The site on this Hfq-related domain-containing protein from Nostocales poses a problem of mixed chemistry. A helix runs beside a set of strands, and isoleucine and tryptophan side chains lie among glutamines and charged residues. A nanobody has to cover the nonpolar surface while leaving the polar groups with partners or access to water. All structures and binding effects described here are inferred by computation, and none has been observed in an experiment.

Target: MLTTEFDTSLPSIRQVQTLIKQTAVVEFKLLTGDLLTGRVIWQDPNCVCIVDENSQQTTVWKQAIAYIKSVNS

Starting nanobody: QVQLQESGGGLVQPGGSLRLSCAASGSISDDYVVGWYRQVPGKERELVATIFPDDGTAFADSARGRFTISRGNAKNTVYLQMNNLKPEDTAVYYCWSIRTWGYPEETWGQGTQVTVSS

In silico complex, binder last:
């Protein structure tokens, strides 16, 4: 099993951390074609965890994400 | 490492209210999400309320409109105010936190029993 480094210098990691701290609602487009919407509650080297407006949690492997974008209200 | 201690559970009649408290060792405001789970015997834990570093909140459908979650002035305490309690709210309630980045480590309190019955 390989240990993956969490490189906080990467803009993608810092962008997600900013979204968490700002309590932003984010859309995640998955490679499966699914669209998930919610707030990110944590990230690690391989995953993000999203909570939706019903407090349902989904852990998404980052490799399965096509793109993310903030949702303007 | 953050440690969590719950208080405020007990027996209450339907329609009543309880306020749960979660005291944390040290500051948890900038890098932590804090929430409350509940667990009915034989079922998995359910996240019922979450408070984010920016004081944004999220609630399960079963709690929306009846529960509120807030922080104390020192940001080391999180409260769950539960109003209009129903028998189905009977559960062990756990305070929970997670560091939001790096190698996130969950921290759980020991749990406090809430019982809603006449």
């Amino acid at each position: 099993m390989l240990t993956t480094e969490f490189d906080t210098s990467l803009p993608s990691i810092r962008q997600v951390q900013t979204l968490i701290k700002q309590t932003a609602v984010v859309e995640f487009k998955l490679l499966t074609g699914d669209l998930l919407t919610g707030r990110v509650i944590w990230q690690d080297p391989n995953c993000v965890c999203i909570v939706d407006e019903n407090s349902q949690q989904t852990t998404v492997w980052k490799q399965a994400i096509a793109y993310i974008k903030s949702v303007n209200s | 490492q953050v440690q969590l201690q719950e208080s405020g559970g007990g027996l209450v009649q339907p329609g009543g209210s309880l306020r749960l408290s979660c005291a944390a060792s040290g500051s948890i405001s900038d890098d932590y999400v804090v929430g409350w789970y509940r667990q009915v015997p034989g079922k998995e834990r359910e996240l019922v309320a979450t408070i984010f570093p920016d004081d944004g909140t999220a609630f399960a459908d079963s709690a929306r409109g009846r529960f509120t979650i807030s922080r104390g002035n020192a940001k080391n305490t999180v409260y769950l105010q539960m109003n209009n309690l129903k028998p189905e709210d009977t559960a062990v309630y756990y305070c929970w936190s997670i560091r939001t980045w790096g190698y996130p480590e969950e921290t759980w309190g020991q749990g406090t029993q809430v019982t809603v019955s006449s």

Numbering is sequential along each chain, with no antibody scheme. At the start, the binder's CDR3 lies across target F6, Q17 and W42, its CDR1 pairs with target K21, and its CDR2 covers target T23, R39 and I41. The framework reaches target E53, S55 and Q57.

Round 1 tries R99Y in CDR3, where the arginine only grazes target W42. The predicted call is much better, and the mutation is kept. The tyrosine also only grazes W42, but elsewhere binder D31 gains a hydrogen bond to target Q17, and binder P53 and the D54 backbone engage target K21. The benefit may be indirect, through the way the loops settle.

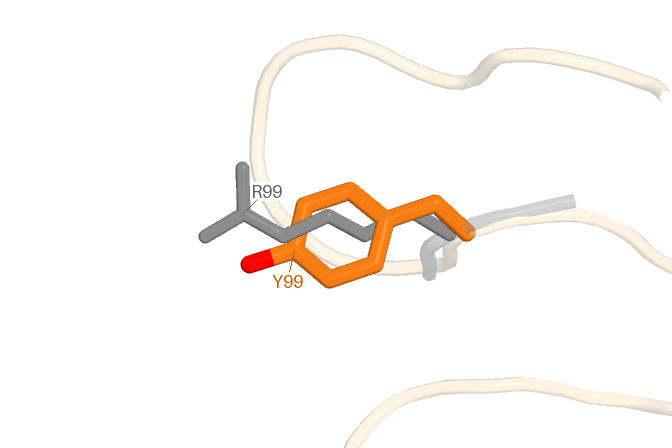
R99Y is shown with the old side chain gray and the new one orange; target residues, blue in close-ups, are too distant to be drawn here. Each close-up shows one of several predicted models, with close polar atoms joined by dashes; the discussion ignores those that don't recur across predictions.

Round 2 makes P53Q in CDR2, where the proline rests against target K21. For this variant, predicted binding deteriorates. The glutamine hydrogen-bonds to the backbone of target I20 and touches T23, but the hydrogen bonds just gained by binder D31 and D54 disappear. Proline's rigidity may help hold the loop in register.

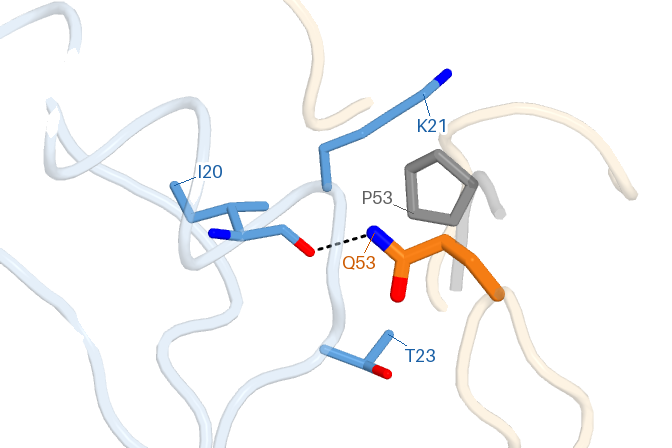
P53Q is shown with target I20, K21 and T23.

Round 3 pairs T100F with G102F in CDR3. The threonine hydrogen-bonds to target Q17 and nestles against I20, I41 and W42, and both old residues pair backbone to backbone with target Q43. Under these mutations, the interface is expected to become much weaker. No reliable pose emerges, so crowding by the two rings is only a guess.

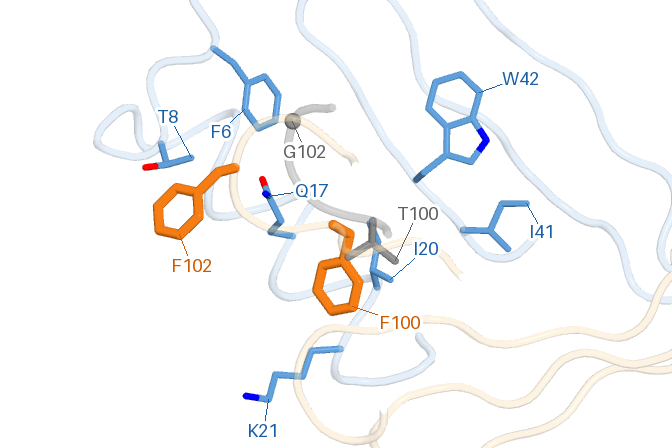
T100F and G102F are shown with target residues including F6, Q17, I20 and W42.

Round 4 combines T100R with W101E, replacing the same threonine and a tryptophan that lies on target F6, T8, I13 and Q17. The mutant is predicted to bind far less avidly than the best design so far. The arginine reaches the backbone of target I20 and I41, and the glutamate forms a salt bridge with target K21. However, position 100 loses its pairing with target Q43, and CDR2 lets go of K21. The new polar bonds apparently cannot repay that rearrangement.

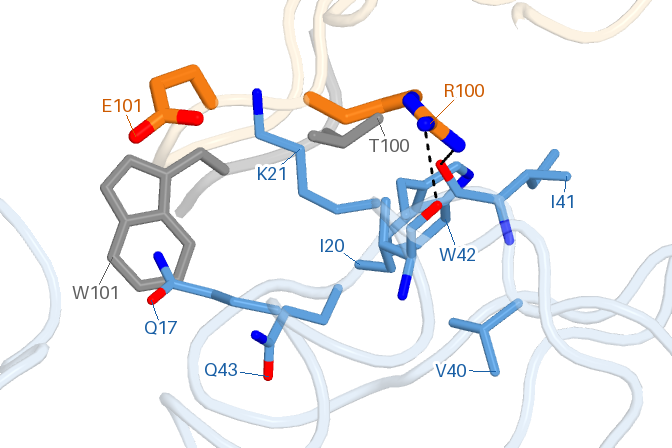
T100R and W101E are shown with target residues including I20, K21, I41 and Q43.

Round 5 tests T100S with Y103N, changing the threonine beside target Q17 and I20 and a CDR3 tyrosine that leans on target F6. The computed call is better, and both mutations join R99Y. Serine keeps the hydrogen bonds to target Q17 and Q43 while giving up contact with I41, and the asparagine just brushes Q43. A smaller hydroxyl side chain may fit more easily, though this round cannot divide the credit.

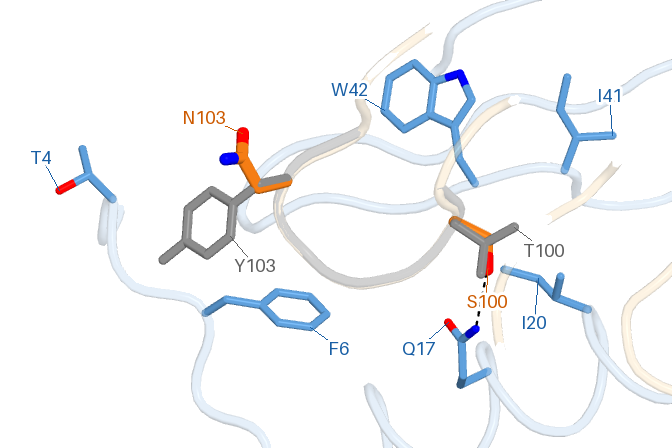
T100S and Y103N are shown with target residues including F6, Q17, I20 and W42.

Round 6 makes W101Y alone, at the tryptophan covering target F6, T8, I13 and Q17. For this variant, modelled binding deteriorates sharply. Tyrosine retains T8 and Q17 but misses the nonpolar F6 and I13, and binder D31 and D54 lose their hydrogen bonds to target Q17 and K21. Perhaps a bulky ring here is worth accommodating only if it reaches that nonpolar patch.

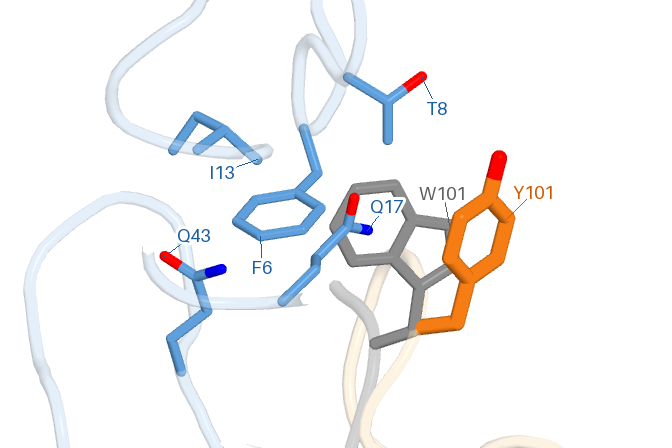
W101Y is shown with target F6, T8, I13, Q17 and Q43.

Round 7 introduces G56K in CDR2 and P104I in CDR3. The glycine hardly meets target T23, while the proline sits against target W42 and D44. Under this pair, the interface is predicted to become much weaker. The binder cannot be placed with confidence. Glycine and proline both shape backbones, so either loop might be disturbed.

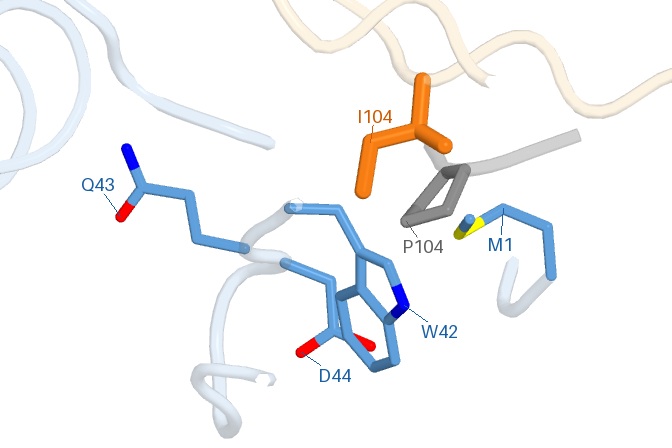
P104I is shown with target M1, W42, Q43 and D44.

Round 8 joins F52R to G102Q. The CDR2 phenylalanine covers target T23, R39 and I41, and the glycine pairs with the backbone of target Q43. The mutant is expected to bind much less avidly than the best design so far. The arginine bonds to the backbone of target I20 and V40 but leaves R39 and I41, while the glutamine keeps the pairing and adds target F6 and T8. Trading a nonpolar ring for a positive charge near target K21 and R39 is a plausible cost.

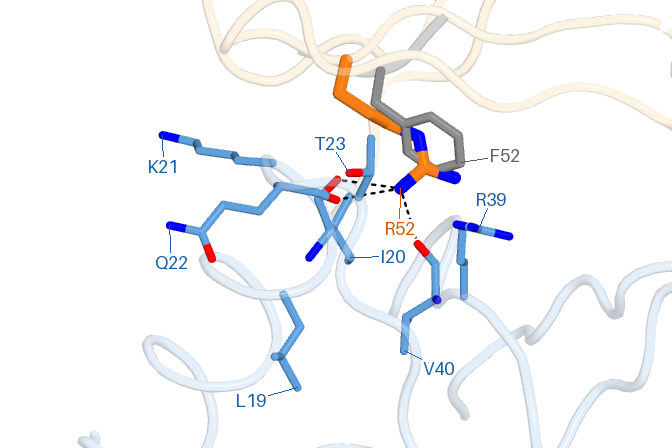
F52R is shown with target residues including I20, K21, T23, R39 and V40.

Round 9 tries I98L and G102S in CDR3, where the isoleucine contacts target W42 and the glycine pairs with target Q43. The predicted call is much worse. Both contacts survive, with leucine adding target I41 and serine adding target F6, while binder W96 loses I41. These small shifts do not explain so large a drop.

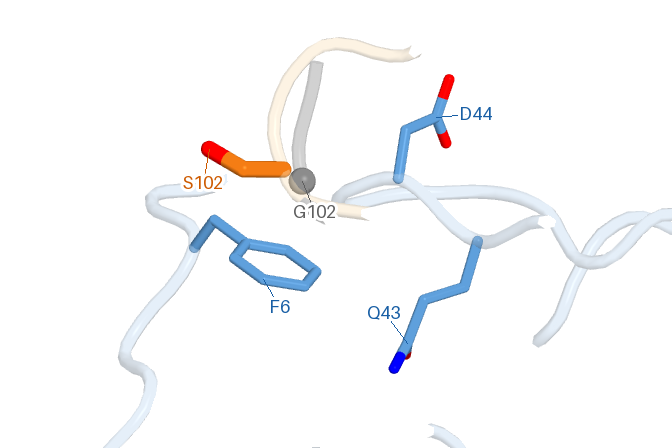
G102S is shown with target F6, Q43 and D44.

Round 10 is the reversion S100T, at a serine that bonds to target Q17 and Q43 and touches I20 and W42. For this variant, computed binding deteriorates. Threonine keeps all of these and regains target I41. With the change isolated, serine is preferred in this background, possibly because threonine's branch makes the fit tight. An added contact need not be a gain.

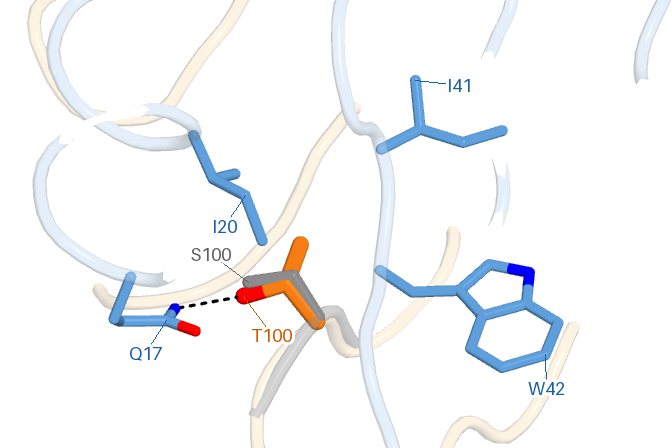
S100T is shown with target Q17, I20, I41 and W42.

Round 11 makes D54N in CDR2, where the aspartate lies against target K21 and pairs with its backbone. Under D54N, the predicted interface becomes neither appreciably stronger nor weaker, so aspartate stays. Asparagine preserves both contacts and adds a hydrogen bond to the same backbone, suggesting that the negative charge matters little.

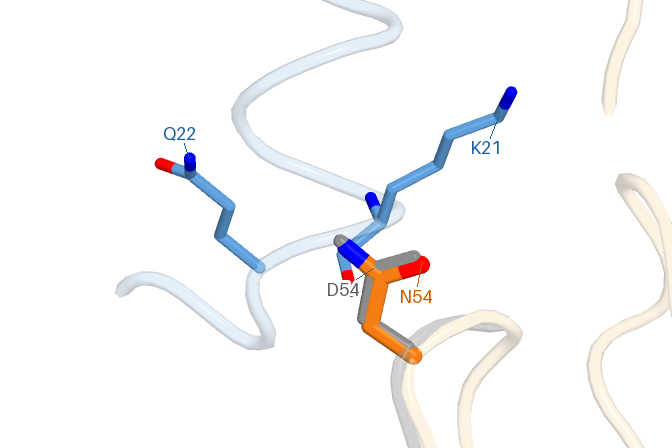
D54N is shown with target K21 and Q22.

Round 12 combines S100N and P104A, at the serine bonded to target Q17 and Q43 and the proline on target W42 and D44. The mutant is predicted to bind far less avidly than the best design so far. Asparagine still bonds to Q17 but loses the Q43 pairing, alanine finds no lasting contact, and binder W101 leaves target F6. CDR3 seems to lift off the strand, through either mutation or both.

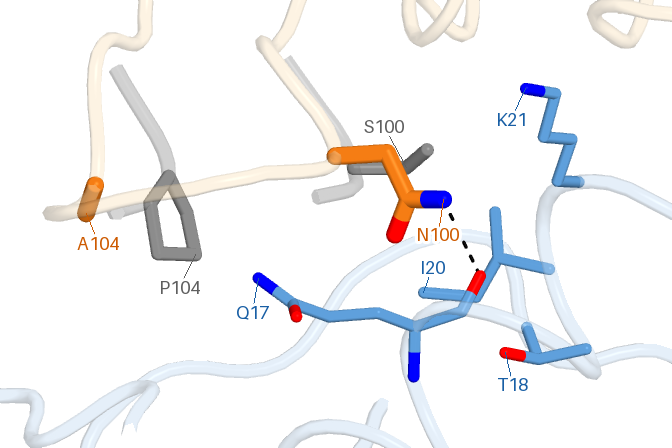
S100N and P104A are shown with target Q17, T18, I20 and K21, with the old binder laid onto the new pose.

Round 13 places W96P at the base of CDR3, where the tryptophan touches target I41. The computed call is much worse. The variant has no dependable pose. Proline removes both the large ring and a backbone hydrogen-bond donor, and may distort the strand leading into the loop.

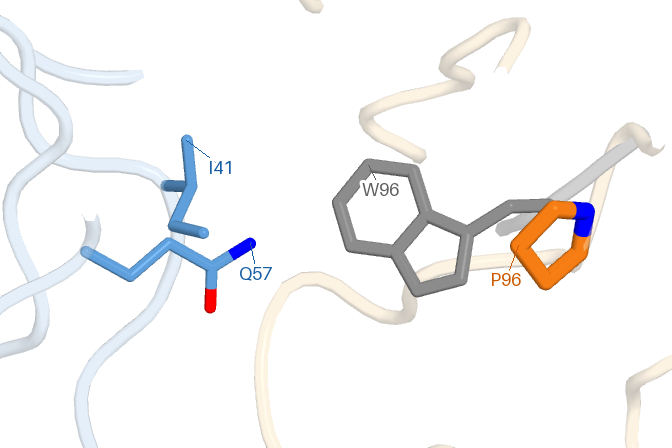
W96P is shown with target I41 and Q57, with the variant laid onto the earlier design's pose.

Round 14 pairs D31I with F52H. The CDR1 aspartate has a salt bridge to target K21 and a hydrogen bond to Q17, and the phenylalanine spans target T23, R39 and I41. For this variant, predicted binding deteriorates greatly. Isoleucine merely skims Q17, and histidine bonds to the backbone of target I20 but abandons R39 and I41. Lost charge pairing and lost nonpolar cover could each contribute.

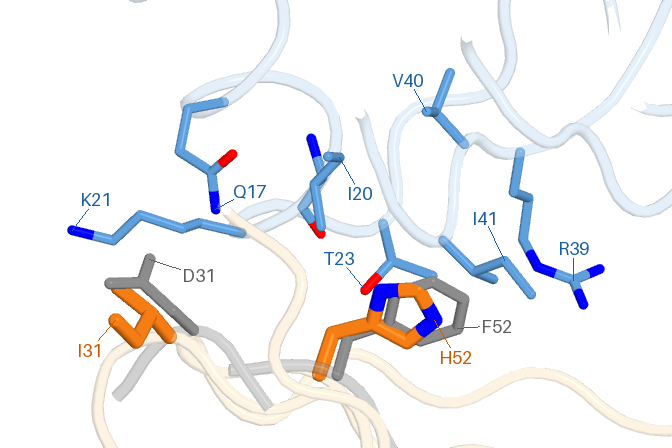
D31I and F52H are shown with target residues including Q17, K21, T23, R39 and I41.

Round 15 tests S100T with G102K, at two residues that pair with the backbone of target Q43. Under these mutations, the interface is expected to become weaker. The pairing holds and the lysine reaches target F6, but binder D31 loses its bond to target Q17. Since S100T is unfavorable alone, the lysine's effect is unclear.

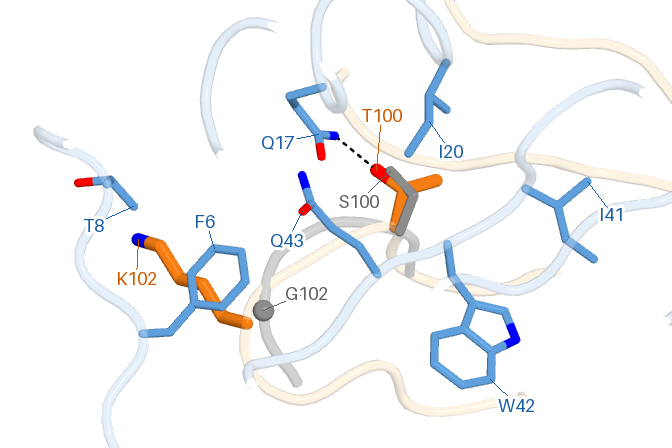
S100T and G102K are shown with target residues including F6, Q17, I20 and Q43.

Round 16 combines A58V and W101G. The CDR2 alanine touches target R39, and the tryptophan covers target F6, T8, I13 and Q17. The mutant is predicted to bind more avidly than the best design so far, and both mutations are kept. Valine spans target R39 and S55, and binder Y37 and L47 settle against target Q57. Glycine scarcely reaches target Q17, and binder S100 loses target W42 and now bonds to Q17 through its backbone. Removing the ring may let the binder reseat toward its framework, or valine may outweigh a loss; neither is tested alone.

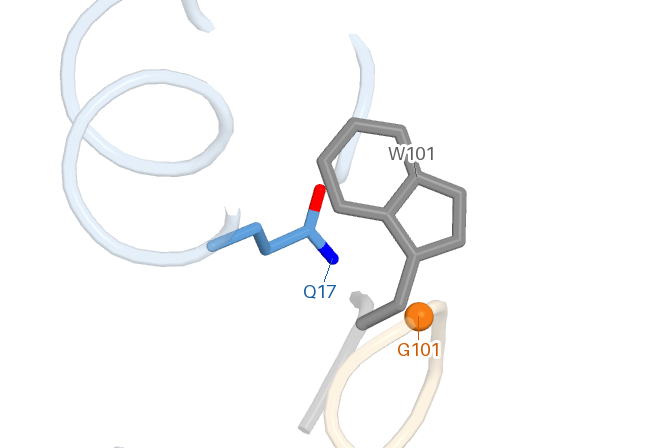
W101G is shown with target Q17, with the old binder laid onto the new pose.

Round 17 tries S100A and G101K, where the serine contacts target Q17 and I20 and the glycine lies at the edge of Q17. The predicted call is much worse. Alanine keeps only I20, the lysine comes close to target K21, and binder D54 no longer rests against K21. Repulsion between the lysines is a likely contributor, along with the lost hydrogen bond.

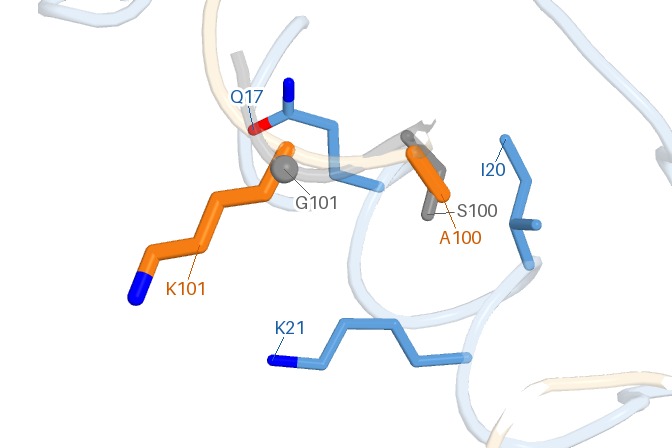
S100A and G101K are shown with target Q17, I20 and K21.

The best design overall comes from round 16 and carries A58V, R99Y, T100S, W101G and Y103N. Its modelled interface is confident, and its predicted binding is far better than that of the start.

Final nanobody: QVQLQESGGGLVQPGGSLRLSCAASGSISDDYVVGWYRQVPGKERELVATIFPDDGTVFADSARGRFTISRGNAKNTVYLQMNNLKPEDTAVYYCWSIYSGGNPEETWGQGTQVTVSS

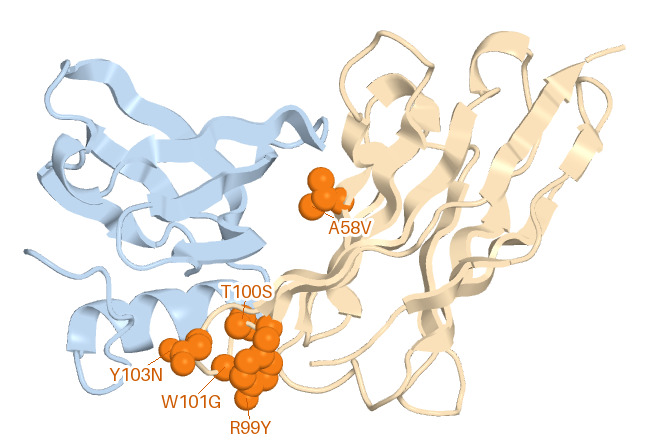
The whole final complex is shown with the target pale blue, the binder pale orange and the side chains that differ from the start as orange spheres.

The predictions favor a nonpolar center, with binder V33 and F52 on target I41, binder W96 and I98 on target W42, and binder F52 and V58 along target R39. Around it they favor polar anchors: an acidic binder D31 and the backbone of binder position 54, either aspartate or asparagine, at target K21, and framework Y37 and R64 at target Q57, E53 and N54. In the binder's loops, single mutations support proline at 53, tyrosine over arginine at 99 and serine over threonine at 100. Support for binder D31, F52, V58, I98, G101, G102 and P104 comes only from paired mutations.

They disfavor proline at binder position 96, side chains larger than serine at 100 and, less certainly, polar replacements at 52 or either charge at 101. That position accepts tryptophan, or glycine alongside V58, but fares poorly with tyrosine. Across the site, the predictions favor preserving the backbone pairing and nonpolar cover over trading them for new side-chain hydrogen bonds.